Q: What is the starting design, and how does it sit on its target?

The target, tRNA-specific adenosine deaminase 2 from Pancrustacea: MDWSIYMNKSLNLAKEALKAGEVPVGCIFVDNDGNILASGRNTVNETKNATRHAEINCIDIIIEDGLLEKLSTITVVVTVEPCIMCAAMLTNIGCTKIIYGCANDRFGGCGTVLMVPGLEKLKVQGDFYGNQSMDLLKQFYKGQNPNAPKNKVKRKAIKL

The starting nanobody: QVQLVESGGGLVQSGDSLRLSCTASGRIFDDSNVGWYRQAPGKRRELVADITRLETTAYADSVKGRFTISRDNTKDTVYLQMNSLKPEDTAVYYCNANKYYGRNRYWGKGTQVTVSS

Co-folded model of the target and the binder:
């Protein structure tokens, strides 16, 4: 299966999140037949709810559609390494495969900060279109730095 | 119920071009992401092109540079321009529309594209 188009679609959702003033994370759930069963982006700021990461929004769609039984056949394609909360949720609901873009240096739950218990049973692939994912994060954090110098054109990259 | 109708398929020779259309029976594309999928006999259905409601596009590596997805919301239509066609592009092509975040999934019945050597 060509995963590149699915990651590019998740990156487009991340771009939508960036335009909406959100951390630029996009996510889709794909079944074994290549169908997209859920898609979502980060909506933490617009909902004022810290749990509204892209992955959680996708899980809500799966629950609303009555598709929980299909999670063992679903590949999660997400632009940034799932945080500890999201990795734990994906493990607990029975997801078996995760493809992610760039590492999440601050909160990564798939090995960067810690490996969530039970995640070792999942097939996890990182660094898939990781540069593109990281570029979106860098754009977001430049725009969100309240201590930026007056001359914004000379901002330095912020480490994640 | 809203229906999607694909058209523009046919039999062509290697190197030819085709333009597929997907027309909606109601106004759904203004707030929808649209994908073109294809399925060859005995193969899994695959996503080949995607366009968001904001007109941001994505393509499978196998068609990148040859296929172009576009939309005209005033005609409730999404297009797939397929250039430099190869026998490997032979498949039934389906359009799929999801209103925002994957809800309200709509599928067309498909249109056959056959590319001879």
């Amino acid at each position: 299966m060509d995963w590149s188009i699915y990651m590019n679609k998740s990156l487009n959702l991340a771009k939508e999140a960036l335009k909406a003033g959100e951390v630029p994370v996009g996510c889709i759930f794909v079944d074994n037949d290549g169908n997209i069963l859920a898609s979502g982006r980060n909506t933490v700021n617009e909902t004022k709810n810290a749990t509204r990461h892209a992955e959680i929004n996708c899980i809500d769609i799966i629950i609303e559609d009555g598709l929980l039984e299909k999670l063992s056949t679903i590949t999660v394609v997400v632009t940034v390494e799932p945080c500890i909360m999201c990795a734990a949720m994906l493990t607990n609901i029975g997801c078996t495969k995760i493809i992610y873009g760039c590492a999440n240096d601050r909160f990564g739950g798939c090995g960067t900060v810690l490996m969530v218990p039970g995640l070792e049973k999942l097939k996890v692939q990182g660094d898939f279109y990781g540069n593109q994912s990281m570029d979106l994060l860098k754009q977001f954090y430049k725009g969100q730095n309240p201590n930026a110098p007056k001359n914004k054109v000379k901002r330095k990259a912020i480490k994640l | 119920q809203v229906q999607l109708v694909e058209s523009g398929g046919g039999l062509v020779q290697s190197g030819d071009s085709l333009r597929l259309s997907c027309t909606a029976s109601g106004r759904i594309f203004d707030d929808s992401n649209v994908g073109w999928y294809r399925q060859a006999p005995g193969k899994r259905r695959e996503l080949v092109a995607d366009i968001t409601r904001l007109e941001t596009t994505a393509y499978a590596d196998s068609v990148k540079g040859r296929f172009t997805i576009s939309r005209d919301n005033t005609k409730d239509t999404v297009y797939l321009q397929m250039n430099s066609l190869k026998p490997e592009d032979t498949a039934v092509y389906y359009c799929n529309a999801n209103k925002y975040y994957g809800r309200n999934r709509y599928w067309g019945k498909g249109t056959q594209v056959t590319v001879s050597s």

A: All structures and outcomes here are computed, with each edit judged by a predicted interface rather than a measurement. Numbering is sequential along each chain, not by an antibody scheme.

The binder's CDR2 and nearby framework lie along the target's first helix. Binder Leu47 rests on target Ile5 and Tyr6, Ala58 on Asn8, and Leu54 on Glu16, while Asp50 forms a salt bridge with Lys9. In CDR3, Tyr100 hydrogen-bonds to target Arg41, and Arg105 reaches target Leu37 and Asp65. This design begins as the current lead.

Q: What happens when the binder's Thr52, in CDR2, is changed to Val?

A: The design ranks worse. Thr52 only grazes target Glu16, yet with Val the binder has no reliable placement. Val swaps a hydroxyl for a methyl group, so a polar side chain may suit this acidic neighbor better.

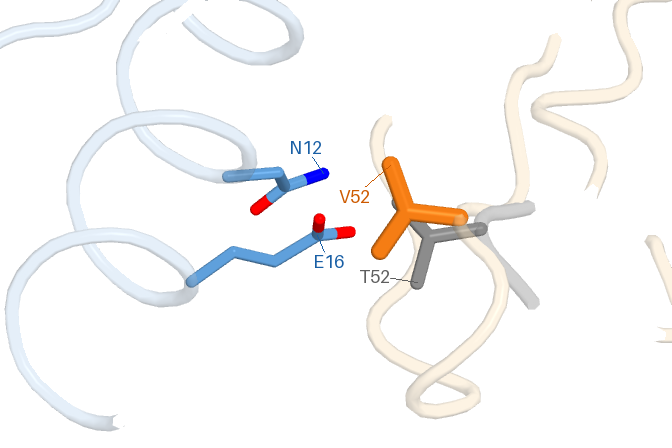
Thr52 to Val near target Asn12 and Glu16, with the old side chain gray, the new one orange and target residues blue. In every panel, a dashed line is a polar contact in that particular model; the description keeps to bonds found in a majority of the models.

Q: And Ala58 to Asn in CDR2, with Tyr101 to Gln in CDR3?

A: The predicted effect is negative. Ala58 sits against target Asn8 and Tyr101 brushes target Ile61, but the variant's position is too uncertain to read new contacts. Asn might crowd the helix, though this step alone cannot separate the edits.

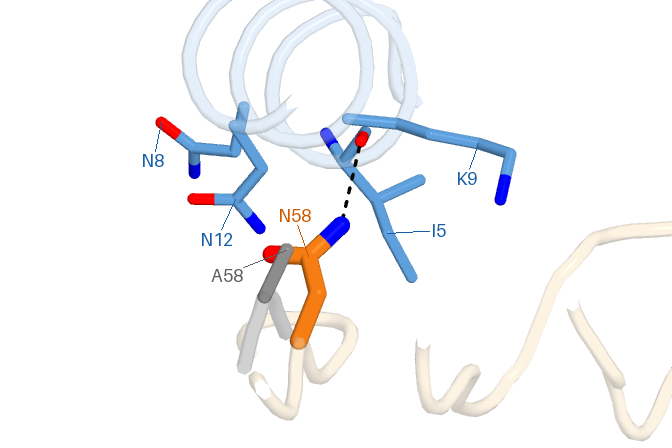
Ala58 to Asn beside target Ile5, Asn8, Lys9 and Asn12.

Q: What does Tyr101 to Gln do by itself?

A: Predicted binding is essentially unchanged. Gln trades a faint contact with target Ile61 for equally faint ones with Thr43 and Glu46. Elsewhere, binder Arg103 gains a salt bridge to target Asp65, while binder Arg105 stops packing on target Leu37. Since Gln is tolerated, Asn58 is the likelier cause of the previous loss.

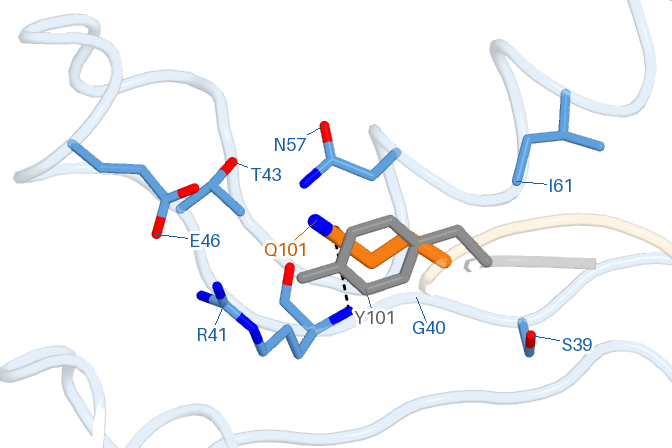
Tyr101 to Gln, with target Ser39, Arg41, Thr43, Glu46 and Ile61.

Q: What about Thr57 to His, in CDR2?

A: It ranks about the same. Both residues hydrogen-bond to target Asn12 through their backbone, which probably explains why the side chain matters little.

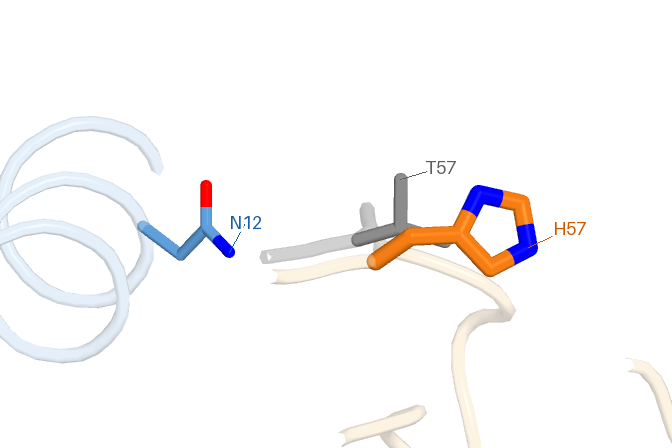
Thr57 to His beside target Asn12.

Q: How does Arg103 to Leu, in CDR3, fare?

A: It is predicted to bind worse. Arg103 makes only slight contact with target Glu64, but the Leu variant has no dependable pose. Charges attract at a distance, so the loop may need a positive group near target Glu64 and Asp65.

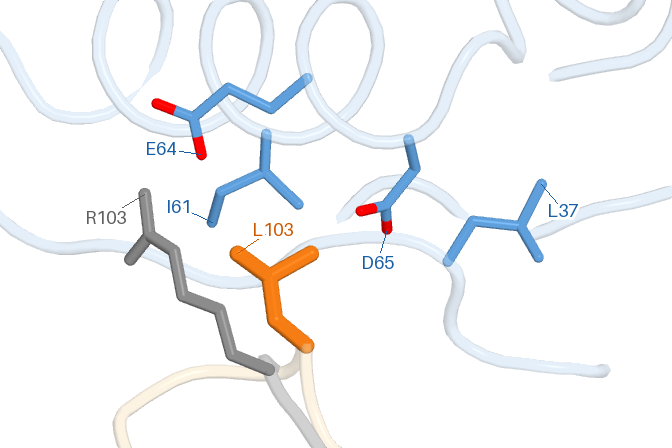
Arg103 to Leu, overlaid on the earlier pose, near target Leu37, Ile61, Glu64 and Asp65.

Q: Suppose Tyr100 goes to Phe and Tyr101 to Ile?

A: Predicted binding is reduced. Phe lacks the hydroxyl that can bond to target Arg41, and Ile puts a branched side chain where Tyr101 skims target Ile61. The new arrangement is uncertain, and neither edit can be singled out. The starting design remains the current lead.

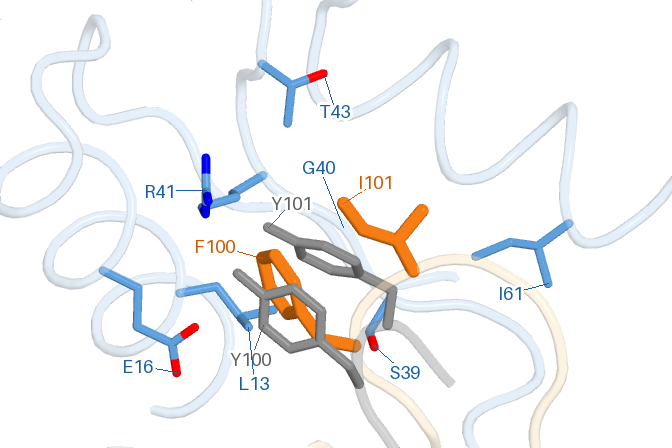
Tyr100 to Phe and Tyr101 to Ile, with target Leu13, Ser39, Arg41 and Ile61.

Q: What comes of Asn33 to Gly, in the binder's CDR1?

A: This ranks better and becomes the current lead. Asn lies at the fringe of target Lys9 and Leu13, and Gly makes no lasting contact. Binder Arg53, however, gains a salt bridge with target Glu16. Removing a side chain that contributes little may let CDR2 settle differently.

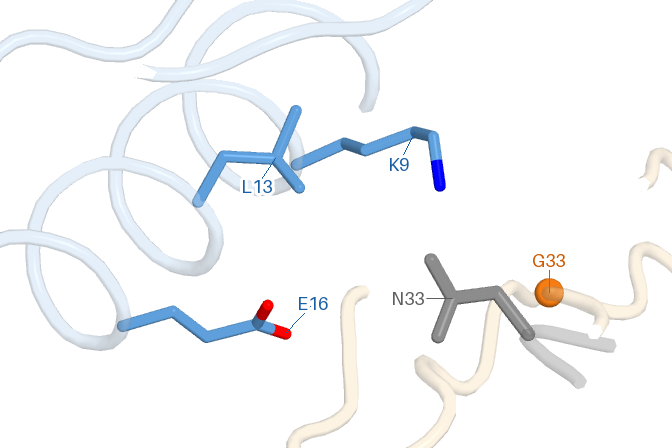
Asn33 to Gly near target Lys9, Leu13 and Glu16.

Q: And Thr56 to Gly in CDR2, together with Tyr101 to Gly?

A: Predicted binding is greatly improved, and both edits carry forward. Thr56 packs against target Asn12, which Gly only grazes. Tyr101 has no consistent contact in the current lead, whereas Gly101 uses its backbone to hydrogen-bond with Ser39 on a target strand, including a backbone-to-backbone bond. The salt bridge from binder Arg53 disappears. Glycine's small size and flexibility may allow a closer fit, but the credit belongs to the pair.

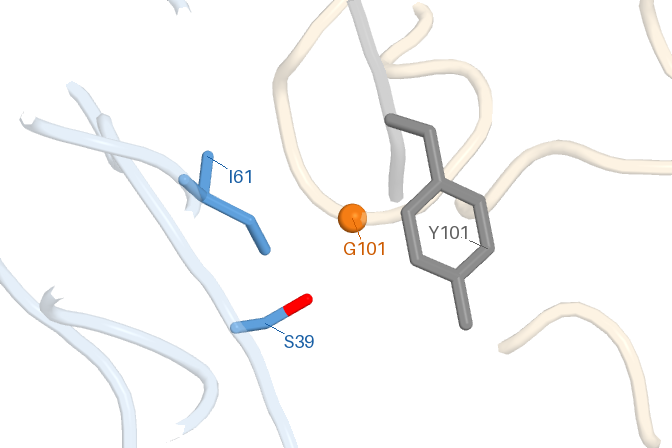
Tyr101 to Gly near target Ser39 and Ile61, with the old binder overlaid on the new pose.

Q: What does Leu54 to Tyr do in CDR2?

A: The variant ranks worse. Either side chain rests on target Glu16, so the ring adds no new partner, and binder Arg105 loses its packing against target Leu37. The bulkier residue may nudge the binder out of position.

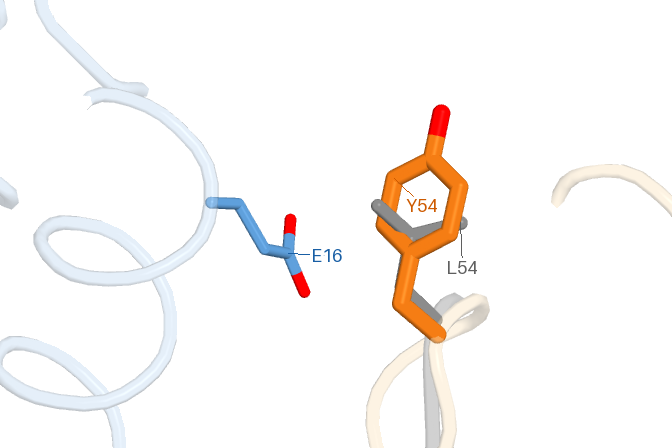
Leu54 to Tyr against target Glu16.

Q: What if Leu54 to Tyr comes with Gly102 to Ser, in CDR3?

A: The predicted effect is again negative. Tyr54 still lies on target Glu16. Gly102 lightly touches target Leu37, Ile61 and Asp65, and Ser keeps only Ile61. Binder Thr52 gains packing on target Asn12 and binder Arg53 pairs with target Glu16, to no net benefit. Tyr54 is unfavorable alone, so Ser's own effect is unclear.

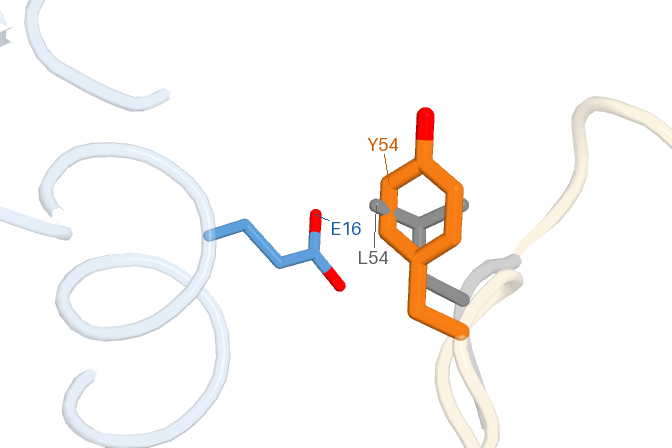
Leu54 to Tyr and target Glu16, in the double variant.

Q: How about Gly101 to Trp?

A: The ranking hardly moves. The hydrogen bonds to target Ser39 vanish, and Trp finds no steady partner. This suggests that neither those bonds nor a tiny residue at 101 is essential, and the contacts leave the tolerance unexplained. Gly101 stays.

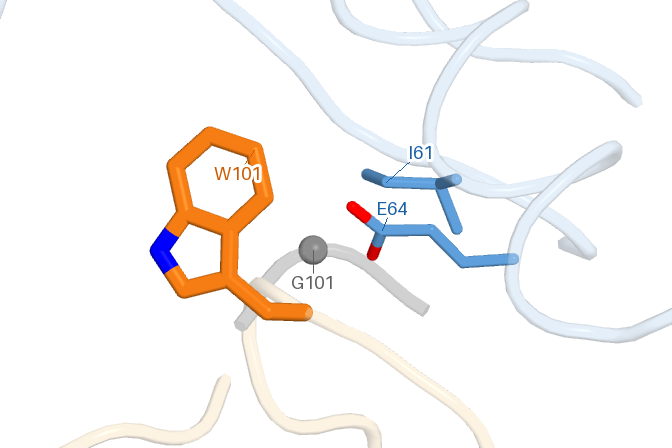
Gly101 to Trp near target Ile61 and Glu64, with the old binder overlaid on the new pose.

Q: What happens with the binder's Gly33 to Asp?

A: It is predicted to bind better, and it becomes the current lead. Where Gly has no stable contact, Asp forms a salt bridge with target Lys9, although binder Arg44 loses a hydrogen bond to the backbone of target Asn32. The original Asn is similar in size but neutral, so charge is the likely advantage.

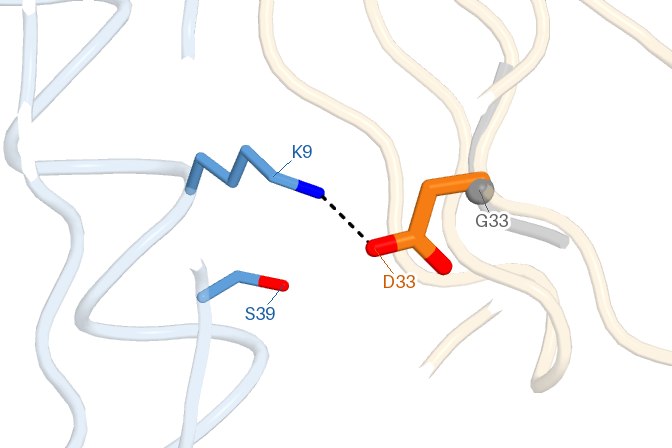
Gly33 to Asp, with target Lys9 and Ser39.

Q: And Gly102 to Arg?

A: Predicted binding is about level, so Gly stays. Arg replaces glancing contacts at target Ile61 and Asp65 with salt bridges to Glu64 and Asp65, and binder Arg44 regains its bond to target Asn32. Binder Arg103 and Arg105 already serve this acidic patch, so more positive charge may be redundant.

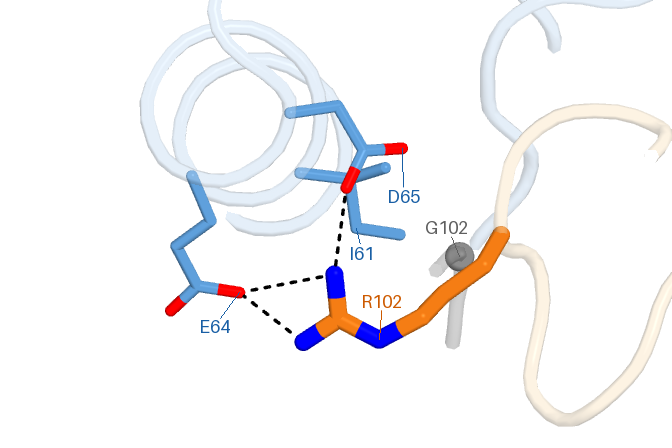
Gly102 to Arg near target Ile61, Glu64 and Asp65.

Q: What does Tyr100 to Phe do alone?

A: It makes no real difference to the ranking. In the current lead, Tyr100 merely brushes target Arg41. Phe instead nestles against target Leu13, Ser39 and Gly40, and binder Arg53 pairs with target Glu16. The hydroxyl seems dispensable here, though that may not hold in the starting design. Tyr is retained.

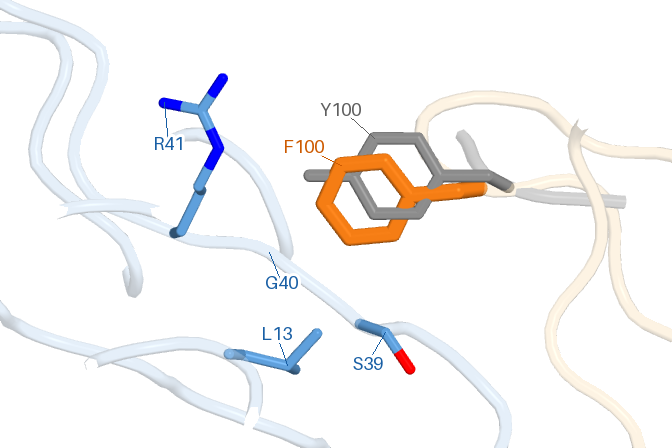
Tyr100 to Phe among target Leu13, Ser39, Gly40 and Arg41.

Q: What about Tyr59 to Met, in CDR2?

A: The predicted effect is neutral. Both side chains make marginal contact with target Ile5, as suits a position at the interface's edge. Binder Arg44 bonds to target Asn32 again, but the current lead stands.

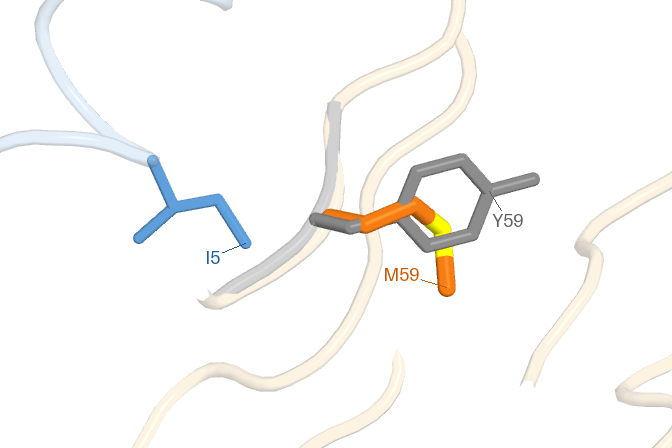
Tyr59 to Met near target Ile5.

Q: How does Gly56 to Ser fare alongside Gly102 to Arg?

A: The pair ranks worse. Ser presses on target Asn12, which Gly scarcely meets, and Arg102 now only grazes target Glu64. Binder Arg44 also loses a salt bridge to the target's Asp33. Because Arg102 alone is neutral, suspicion falls on Ser56, whose side chain may hold CDR2 away from the helix.

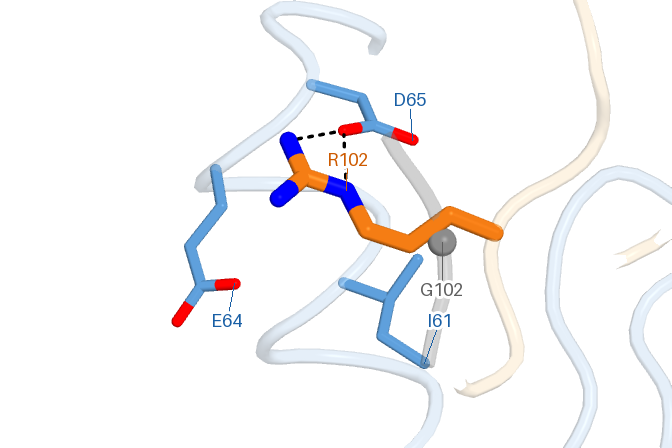
Gly102 to Arg in the double variant, near target Ile61, Glu64 and Asp65.

Q: And Gly56 to Thr with Gly101 to Arg?

A: Predicted binding is sharply reduced. Thr packs on target Asn12 again. Gly101 only skims target Ile61 in the current lead, and Arg finds no regular partner. Binder Arg53 gains its salt bridge to target Glu16, while binder Arg44 loses its own to target Asp33. The edits are not separated, but the result fits the idea that position 56 is better without a side chain.

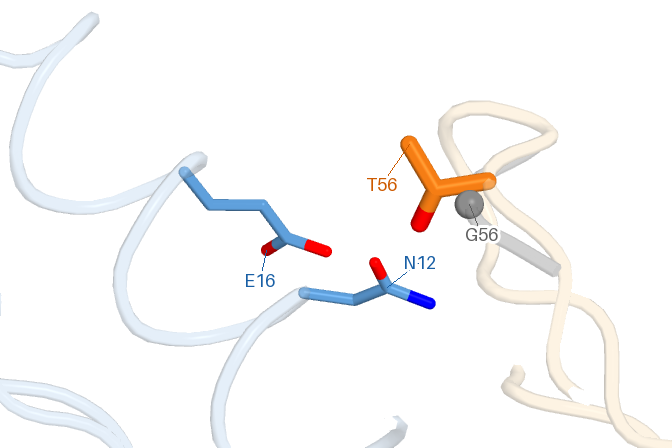
Gly56 to Thr beside target Asn12 and Glu16.

Q: Which design is best overall?

A: The current lead, which carries Asn33 to Asp, Thr56 to Gly and Tyr101 to Gly. It ranks far better than the start, and its interface is predicted with confidence.

Its sequence: QVQLVESGGGLVQSGDSLRLSCTASGRIFDDSDVGWYRQAPGKRRELVADITRLEGTAYADSVKGRFTISRDNTKDTVYLQMNSLKPEDTAVYYCNANKYGGRNRYWGKGTQVTVSS

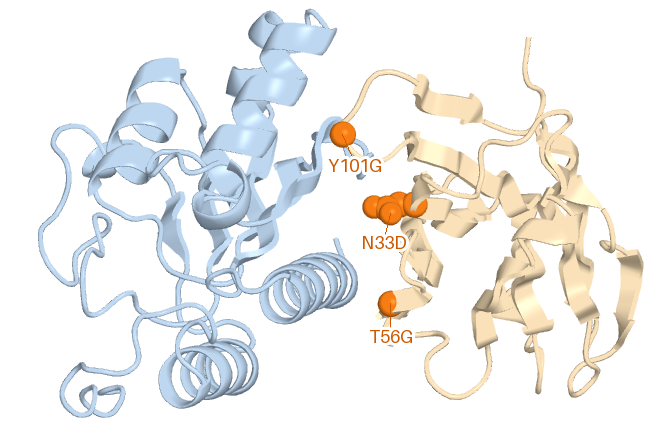
The final complex, with the target pale blue, the binder pale orange and the side chains that differ from the start as orange spheres.

Q: So what does this target want from a binder?

A: The predictions favor a close fit along the target's first helix, with matching charges. Target Lys9 takes acidic partners at binder positions 33 and 50. Target Ile5 and Tyr6 take hydrophobic Leu47, and target Glu16 takes a hydrogen bond from Thr52 and packing from Leu54. Small residues suit the stretch facing target Asn8 and Asn12: Ala58 and, probably, Gly56, with the backbone of residue 57 supplying a hydrogen bond.

The target's acidic Glu64 and Asp65 favor binder Arg103 and Arg105, the latter also bonding to the backbone of target Leu37. In the framework, Arg44 pairs with target Asp33, and Asp61 bonds to target Asp2 and Ser4 despite the nearby like charge.

The predictions argue against Val52, Tyr54 and Leu103 in the binder, and less directly against larger residues at 56 and 58. Positions 57, 59, 100, 101 and 102 each tolerate some substitution. Extra contacts alone are a poor guide, since several variants gain salt bridges or packing without ranking better.